Nanobody mutations against a Fluviicola DUF695 protein

The target is the DUF695 domain-containing protein from Fluviicola, or possibly one domain of it: MNLFGFFQRKKKKATNENITHMDENHLVVIQFFYGIEDLNELHELEKQLDSNIKDSELGKYEGHDISMDFGDGYLYFNGKNADQIFQSIKPILEQHYFMDKSVATLRFGSFENPAAEERDFLIRFSKLQEN

The starting nanobody, numbered sequentially along its chain, is: EVQLVESGGGLVQPGGSLRLSCAASGFTSGIRNMAWFRQAPGKEREFVAESRRNFRDRYGASVVGRFTMSRDDSKNTVYLQMNSLRAEDTAVYYCAARLRVAPRNYYDYWGQGTLVTVSS

Here is the predicted structure of the unmutated complex.
Amino acid sequence: MNLFGFFQRKKKKATNENITHMDENHLVVIQFFYGIEDLNELHELEKQLDSNIKDSELGKYEGHDISMDFGDGYLYFNGKNADQIFQSIKPILEQHYFMDKSVATLRFGSFENPAAEERDFLIRFSKLQEN
Amino acid sequence: EVQLVESGGGLVQPGGSLRLSCAASGFTSGIRNMAWFRQAPGKEREFVAESRRNFRDRYGASVVGRFTMSRDDSKNTVYLQMNSLRAEDTAVYYCAARLRVAPRNYYDYWGQGTLVTVSS
């Protein structure tokens, strides 16, 4: 399933009259630089992310979107709590050098809720630190 | 409430240039992305270019190297400089904007479009 289908299907499921607390459908989106000539590093990260979020039952990893020249891309997550998702995946992201200076956006509500809060966080590769 | 107004479209000869403008107003928070799309008669809407917060501009394969985006943040305006125009660039060009995170090519707000005709 492509990423556009994921967002479009969520739009079709929501109705205002039958749902009183749709804001428990949160998103986490990681925008990252890449610049590597193949997708092996990305696929290794994805295996770790997918396994982690399934094991913790915090939500779902929906996959990536990457530019045709492999310069930058996006990773997509959804679940009930953007903070919990991010806290769970942040240590994994910090172990991959190409995730340095990527930006995580946490959205505290469904895509269809225009009032939902968003917060941005900078991700740093942890092995750049001494020792 | 959010309004996008395109301008700068017109008739131009092949090999010529045009500069499109898109002015944004009515927003209460910063705009994350602004983009250009185009649609020729009988064709699907095509991504042209995008200005992104904190990341490089991106371009559709059919226009890379010929079209360039730029911004004037003081006027909340983005520009599309279109050089080396070809007949296949003939389309209605739409400005689009979003204030929130979304998948690639999804936008909340759209302008009315400006027609570009490339013809001798």

All structures and effects on binding described here are computational predictions, not measurements.

The first mutant carries R104->I in CDR3. Predicted affinity for the target improves. The arginine formed a salt bridge with D65 on a target strand, whereas isoleucine only grazes that residue. The pose shifts, and binder R100 stops resting against target R107. Easing that meeting of positive charges may help, but the contacts offer no clear reason why giving up a salt bridge should pay. I104 is carried forward.

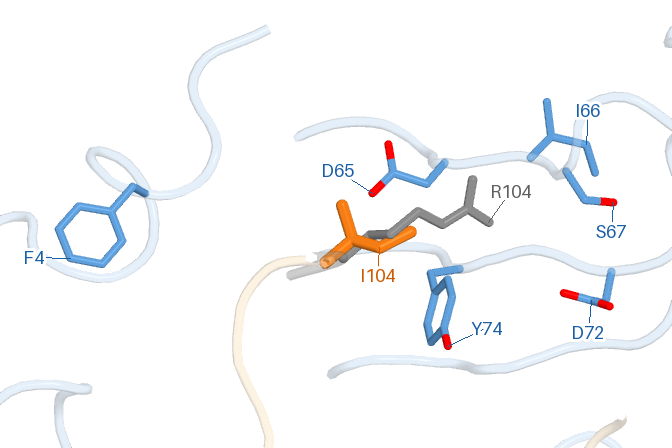
R104->I near target D65 and Y74, with the old side chain in gray, the new one in orange and target residues in blue, as in all the close-ups. Dashes in these pictures mark polar contacts in a single prediction; the description keeps to bonds found in a majority of the models.

The outcome of pairing R56->Y in CDR2 with R100->Y in CDR3 is a loss in predicted engagement. Y56 trades a hydrogen bond to target S67 and salt bridges to D69 and D72 for contact with F33 and a hydrogen bond to D72. Y100 leaves target F111 to lie against R107 and P114. As the pose moves, binder N54 gains a hydrogen bond to target D120, but binder A102 and Y106 also come off F111. Either mutation could be responsible, and neither is kept.

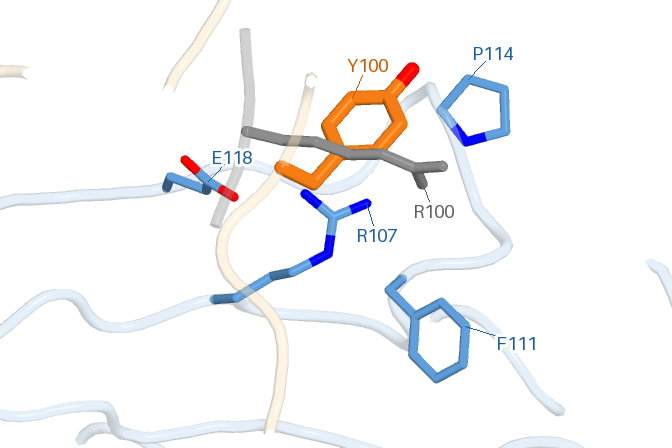
R100->Y with target R107, F111, P114 and E118.

For predicted binding, R100->Y on its own is harmful. Locally it looks reasonable: the positive charge beside target R107 is gone, and the ring meets R107, P114 and E118 while hydrogen bonding to the P114 backbone. Binder I104 even reaches target Y74. However, the pose shifts, and the arginine's contact with the F111 loop, including a backbone hydrogen bond, is lost. In this background that may outweigh the gains.

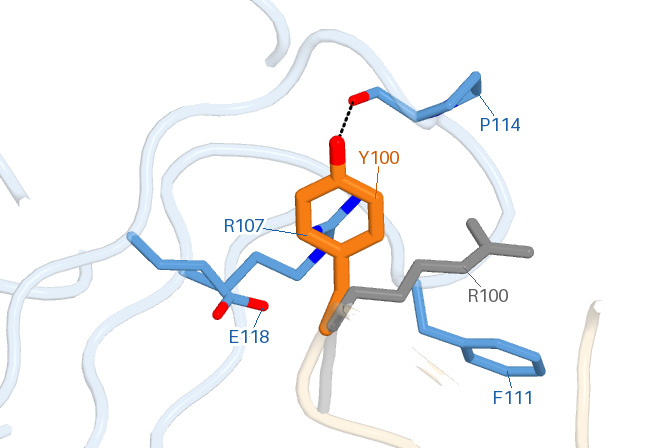
R100->Y alone, beside target R107, F111, P114 and E118.

Next comes R32->M in CDR1. Predicted affinity falls steeply, and the nanobody can no longer be placed reliably on the target. R32 formed salt bridges with E118 and D120, neighboring acids on one target strand. Methionine is long and flexible but uncharged, which suggests that reach alone is not enough here.

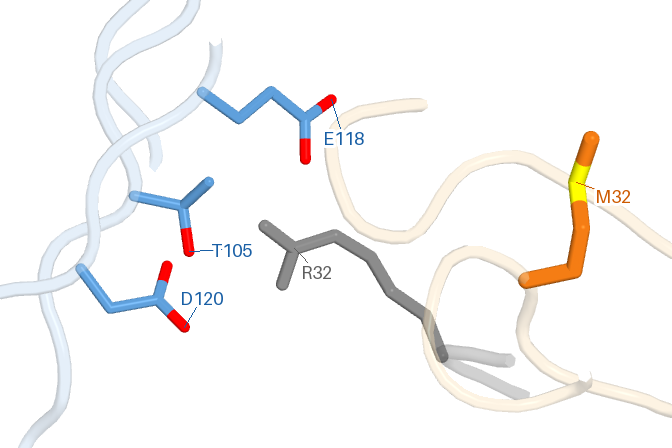
R32->M near target T105, E118 and D120.

The result of R32->S together with F55->W in CDR2 is a large loss in predicted engagement, with no dependable binding mode. Serine cannot replace the salt bridges to target E118 and D120, and tryptophan adds bulk where F55 lay against target Q31, F32, F33 and V103. Given the methionine result, losing R32 could be sufficient, so we learn little about tryptophan.

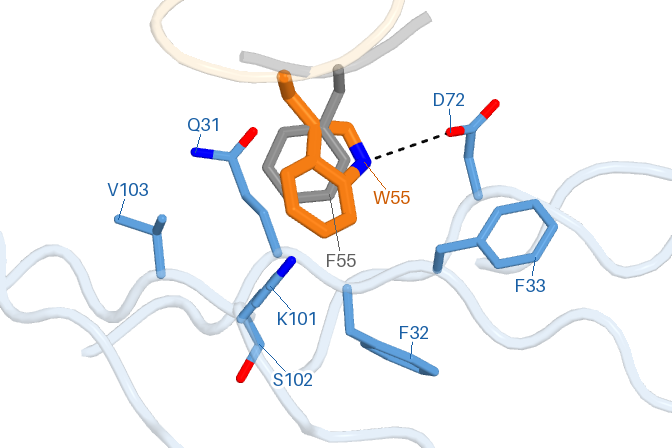
F55->W with target Q31, F32, F33 and V103.

For modelled binding, the CDR2 pair R52->I and N54->L is very harmful and leaves the pose uncertain. R52 made a salt bridge to target D72 and a hydrogen bond to Y74, while N54 only brushed target F33. Aliphatic side chains offer neither charge nor hydrogen bonds. R52 had more to lose, though this mutant cannot separate the two.

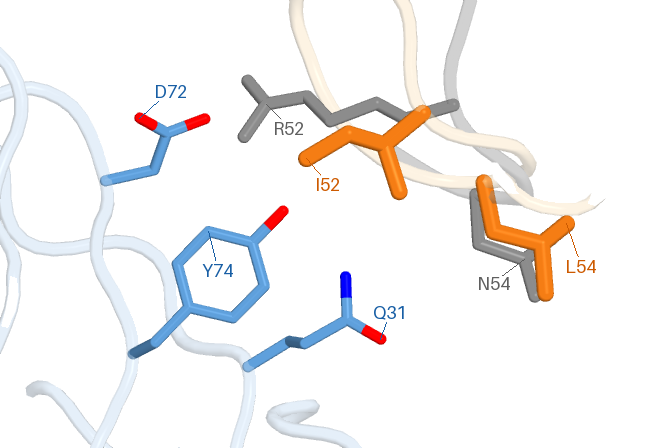
R52->I and N54->L near target Q31, D72 and Y74.

Another mutant combines R56->H with V101->Q in CDR3. Predicted affinity worsens sharply, and the pose shifts. H56 touches target F33 and hydrogen bonds to D72, giving up the arginine's salt bridges and its bond to S67. V101 sat against V29, T105, R107 and E118 on the target's strands. Glutamine keeps V29, T105 and the backbone hydrogen bond to E118 and adds a bond to Q31, but no longer nestles against R107 and E118. A compact hydrophobic group may suit this spot better, although the histidine could equally be at fault.

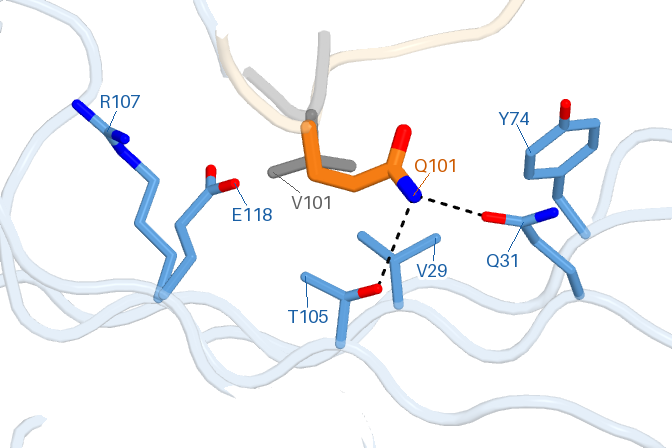
V101->Q with target V29, Q31, T105, R107 and E118.

The outcome of R56->K with I104->H is a heavy loss in predicted engagement, and no convincing pose emerges. Lysine retains the charge that paired with target D69 and D72, but lacks arginine's broad array of hydrogen bond donors. Histidine puts a polar ring where isoleucine lightly touched target D65. We cannot tell which change matters more.

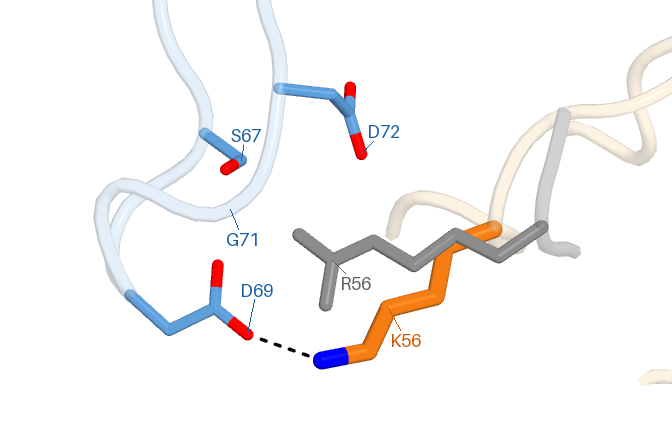
R56->K near target S67, D69, G71 and D72.

For predicted binding, Y106->H in CDR3 is severely damaging, enough to leave the complex poorly defined. Y106 lay against F4 in a target helix and F111 in a target loop. Histidine is still a ring, but a smaller and more polar one, and probably a poor partner for these phenylalanines.

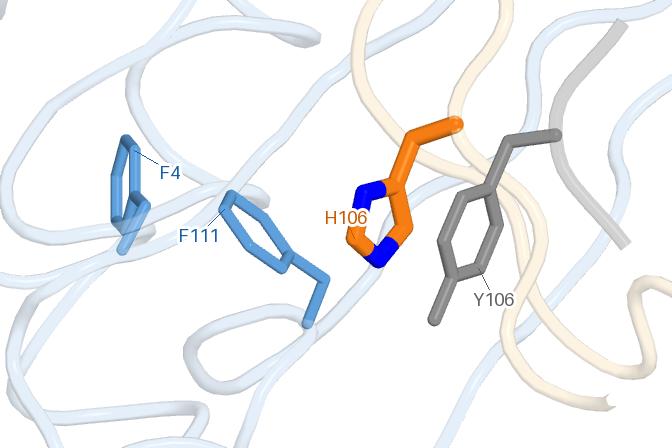
Y106->H with target F4 and F111.

The next mutant has R52->V and Y106->E. Predicted affinity drops a long way, again without a trustworthy pose. Valine cannot make the arginine's interactions with target D72 and Y74, and glutamate brings a charge to the hydrophobic patch of target F4 and F111. Both are plausible causes, and the best design so far still carries only R104->I.

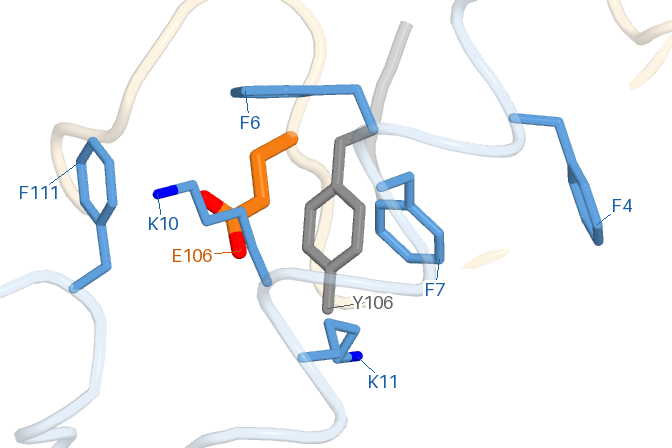
Y106->E near target F4, F7, K10, K11 and F111.

The effect of R52->F with R56->S on predicted engagement is a loss. The nanobody settles differently, with F52 against target Q31, V103 and D120 instead of D72 and Y74, and S56 making no lasting contact. Binder F55 leaves target Q31, F32 and F33 for D120 and L122, while binder R58 takes over a salt bridge to D72. The rearrangement suggests that the two original arginines help hold CDR2 in position.

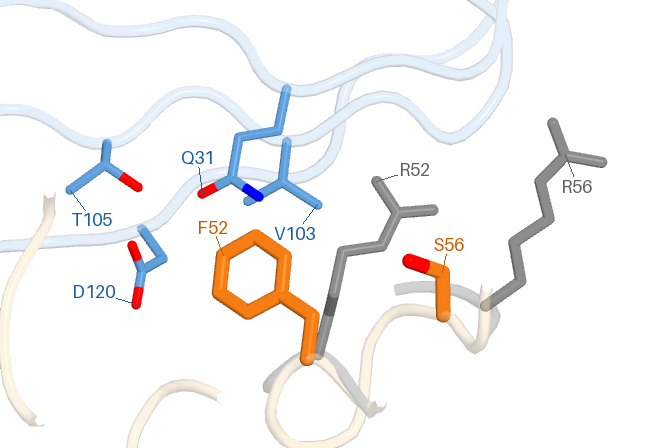
R52->F and R56->S with target Q31, V103, T105 and D120, the old binder overlaid on the new pose.

For computed binding, F55->T combined with I104->R is very harmful, and the docking becomes unreliable. Threonine removes the ring that covered target Q31, F32, F33 and V103, while arginine undoes the earlier gain beside target D65. The mutant amounts to the starting sequence with T55, so the small polar residue seems not to be tolerated in that setting.

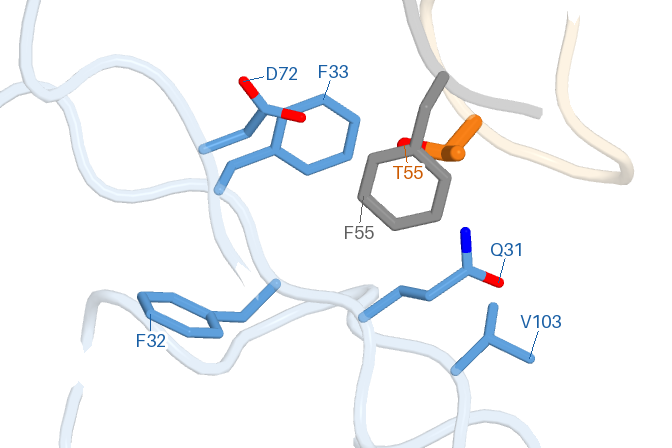
F55->T with target Q31, F32, F33 and V103.

Then comes the conservative R32->K. Predicted affinity worsens, though far less than with methionine. Lysine preserves the salt bridges to target E118 and D120, so the contacts alone do not account for the drop. Charge appears to be the main requirement, and arginine's flat guanidinium group may simply span the acids better.

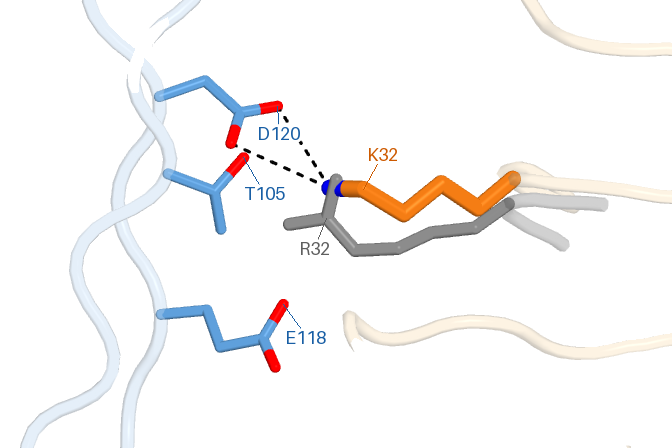
R32->K with target T105, E118 and D120.

The outcome of P103->Y and Y106->P, both in CDR3, is a loss in predicted engagement. P103 sat among target F4, F7 and F111, whereas Y103 lies against E62 and Y76 and hydrogen bonds to E62. P106 has no persistent contact. In the shifted pose, binder F27 and D73 touch target M1 and N2, but both mutated positions have left the phenylalanine cluster, which probably explains the cost.

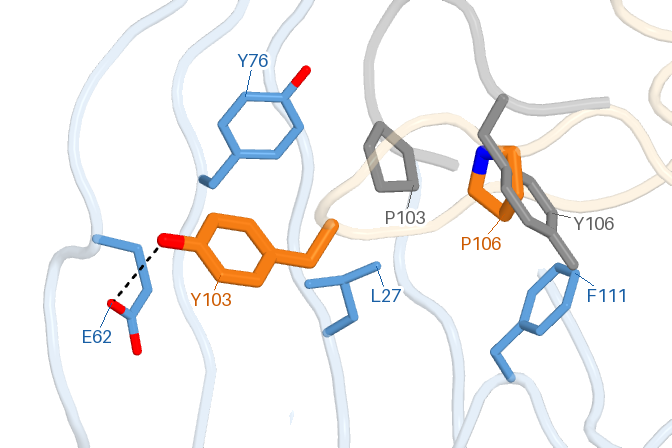
P103->Y and Y106->P with target L27, E62, Y76 and F111, the old binder overlaid on the new pose.

For predicted binding, R98->S in CDR3 together with R100->Y is highly beneficial. Y100 again meets target R107, P114 and E118 and bonds to the P114 backbone, replacing the arginine's hold on F111. In CDR2, N54 gains a hydrogen bond to target D120, F55 exchanges target F33 for S102, and R56 picks up F33 while releasing S67 and D69. Since R100->Y alone was unfavorable, S98 makes the difference in this background, yet neither arginine nor serine at 98 consistently touches the target. The effect is presumably indirect, perhaps through the shape or charge of CDR3. Both mutations join the best design so far.

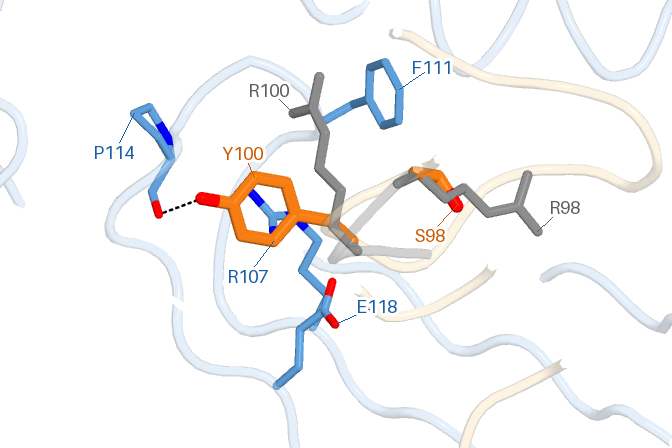
R100->Y and R98->S with target R107, F111, P114 and E118.

The next mutant makes the reversions Y100->R and I104->R. Predicted affinity falls sharply, and no secure pose remains. Gone are the tyrosine against target R107, P114 and E118 and the isoleucine, which by now lay against target D65 and Y74 with a backbone hydrogen bond to Y76. This is the starting sequence plus R98->S, so the serine apparently helps only with one or both of the other CDR3 changes.

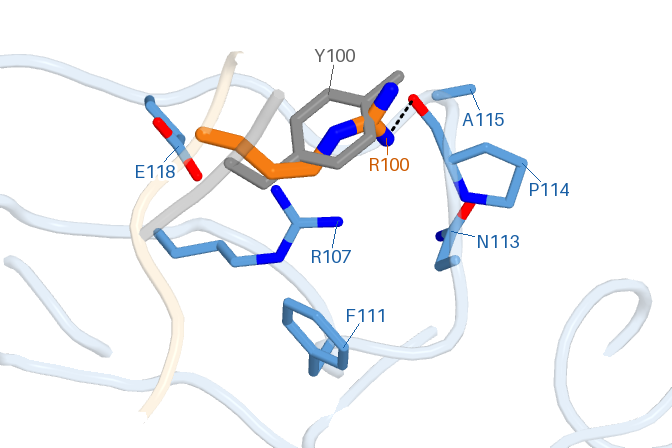
Y100->R near target R107, F111, P114 and E118.

The outcome of F55->V with R56->Y is an improvement in predicted engagement. V55 keeps target Q31 and V103 but relinquishes F32 and S102. Y56 lies against target F33 and D72, replacing the salt bridge with hydrogen bonds to D72 and the F32 backbone. Binder R52 swaps its D72 salt bridge for a hydrogen bond to target Q31, and binder V101 reaches target F111. The smaller valine may make room for the neighboring ring, but neither mutation is tested alone. Both are carried forward.

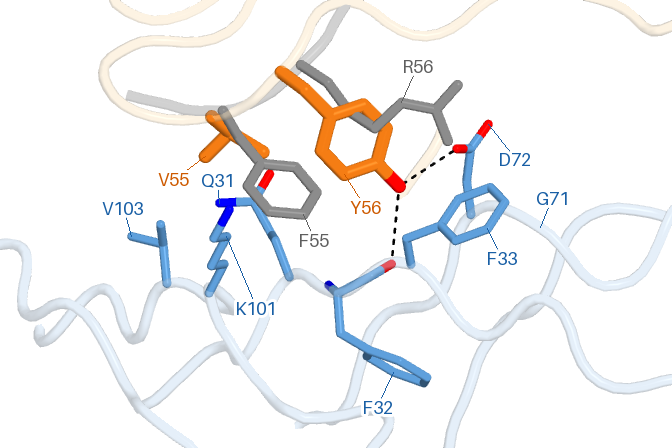
F55->V and R56->Y with target Q31, F32, F33, D72 and V103.

For predicted binding, Y100->R with I104->R is very harmful on this background too, and the placement is again doubtful. The same contacts are at stake, with target R107, P114 and E118 at position 100 and D65, Y74 and Y76 at position 104. The revised CDR2 does not rescue them. Restoring positive charge beside target R107 may contribute, but the two reversions remain inseparable.

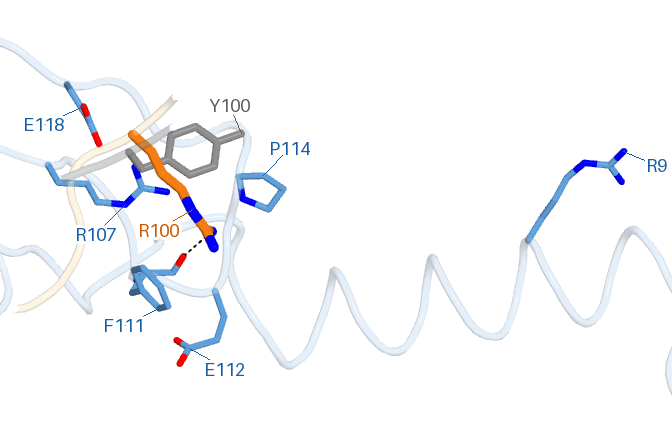
Y100->R with target R9, R107, F111, P114 and E118.

The best design overall carries F55->V, R56->Y, R98->S, R100->Y and R104->I. It is predicted to bind far better than the start, with a confidently modelled interface, and its sequence is: EVQLVESGGGLVQPGGSLRLSCAASGFTSGIRNMAWFRQAPGKEREFVAESRRNVYDRYGASVVGRFTMSRDDSKNTVYLQMNSLRAEDTAVYYCAASLYVAPINYYDYWGQGTLVTVSS

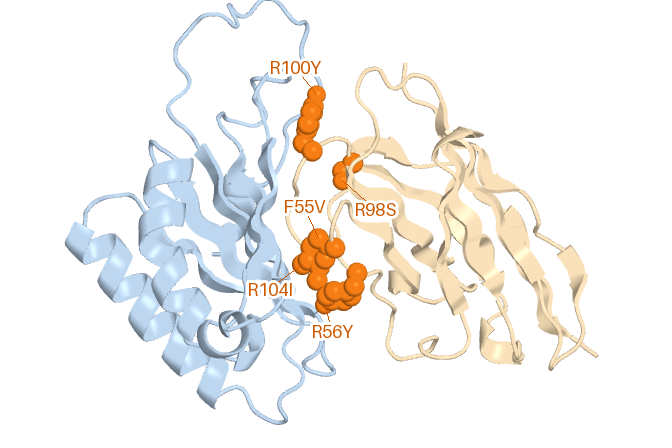
The whole final complex, with the target in pale blue, the binder in pale orange and the side chains that differ from the start as orange spheres.

For this target, the predictions favor a positive charge at binder position 32, preferably arginine, facing target E118 and D120. In CDR2 they favor polar side chains that can hydrogen bond: R52 to target Q31 and Y74, and N54 to target D120. Next to these, a small hydrophobic V55 over target Q31 and V103 works as a pair with an aromatic Y56 against F33 and D72.

In CDR3 the preference is for largely uncharged contact. Y100 covers target R107 and P114, but is favored only when accompanied by S98. Compact V101 fits against target V29, T105 and R107, P103 against F7 and Y76, I104 against D65 and Y74, and the large ring of Y106 against F4. Binder D108 adds a salt bridge to target R9, though its importance is untested.

The predictions argue most directly against neutralizing position 32, putting histidine at 106, or restoring arginine at both 100 and 104. Hydrophobic replacements at 52, glutamine at 101 and threonine at 55 also look risky, although each was tried alongside another mutation. More salt bridges do not necessarily mean better predicted binding here, and a mutation that is unfavorable alone can be worth revisiting once its neighbors change.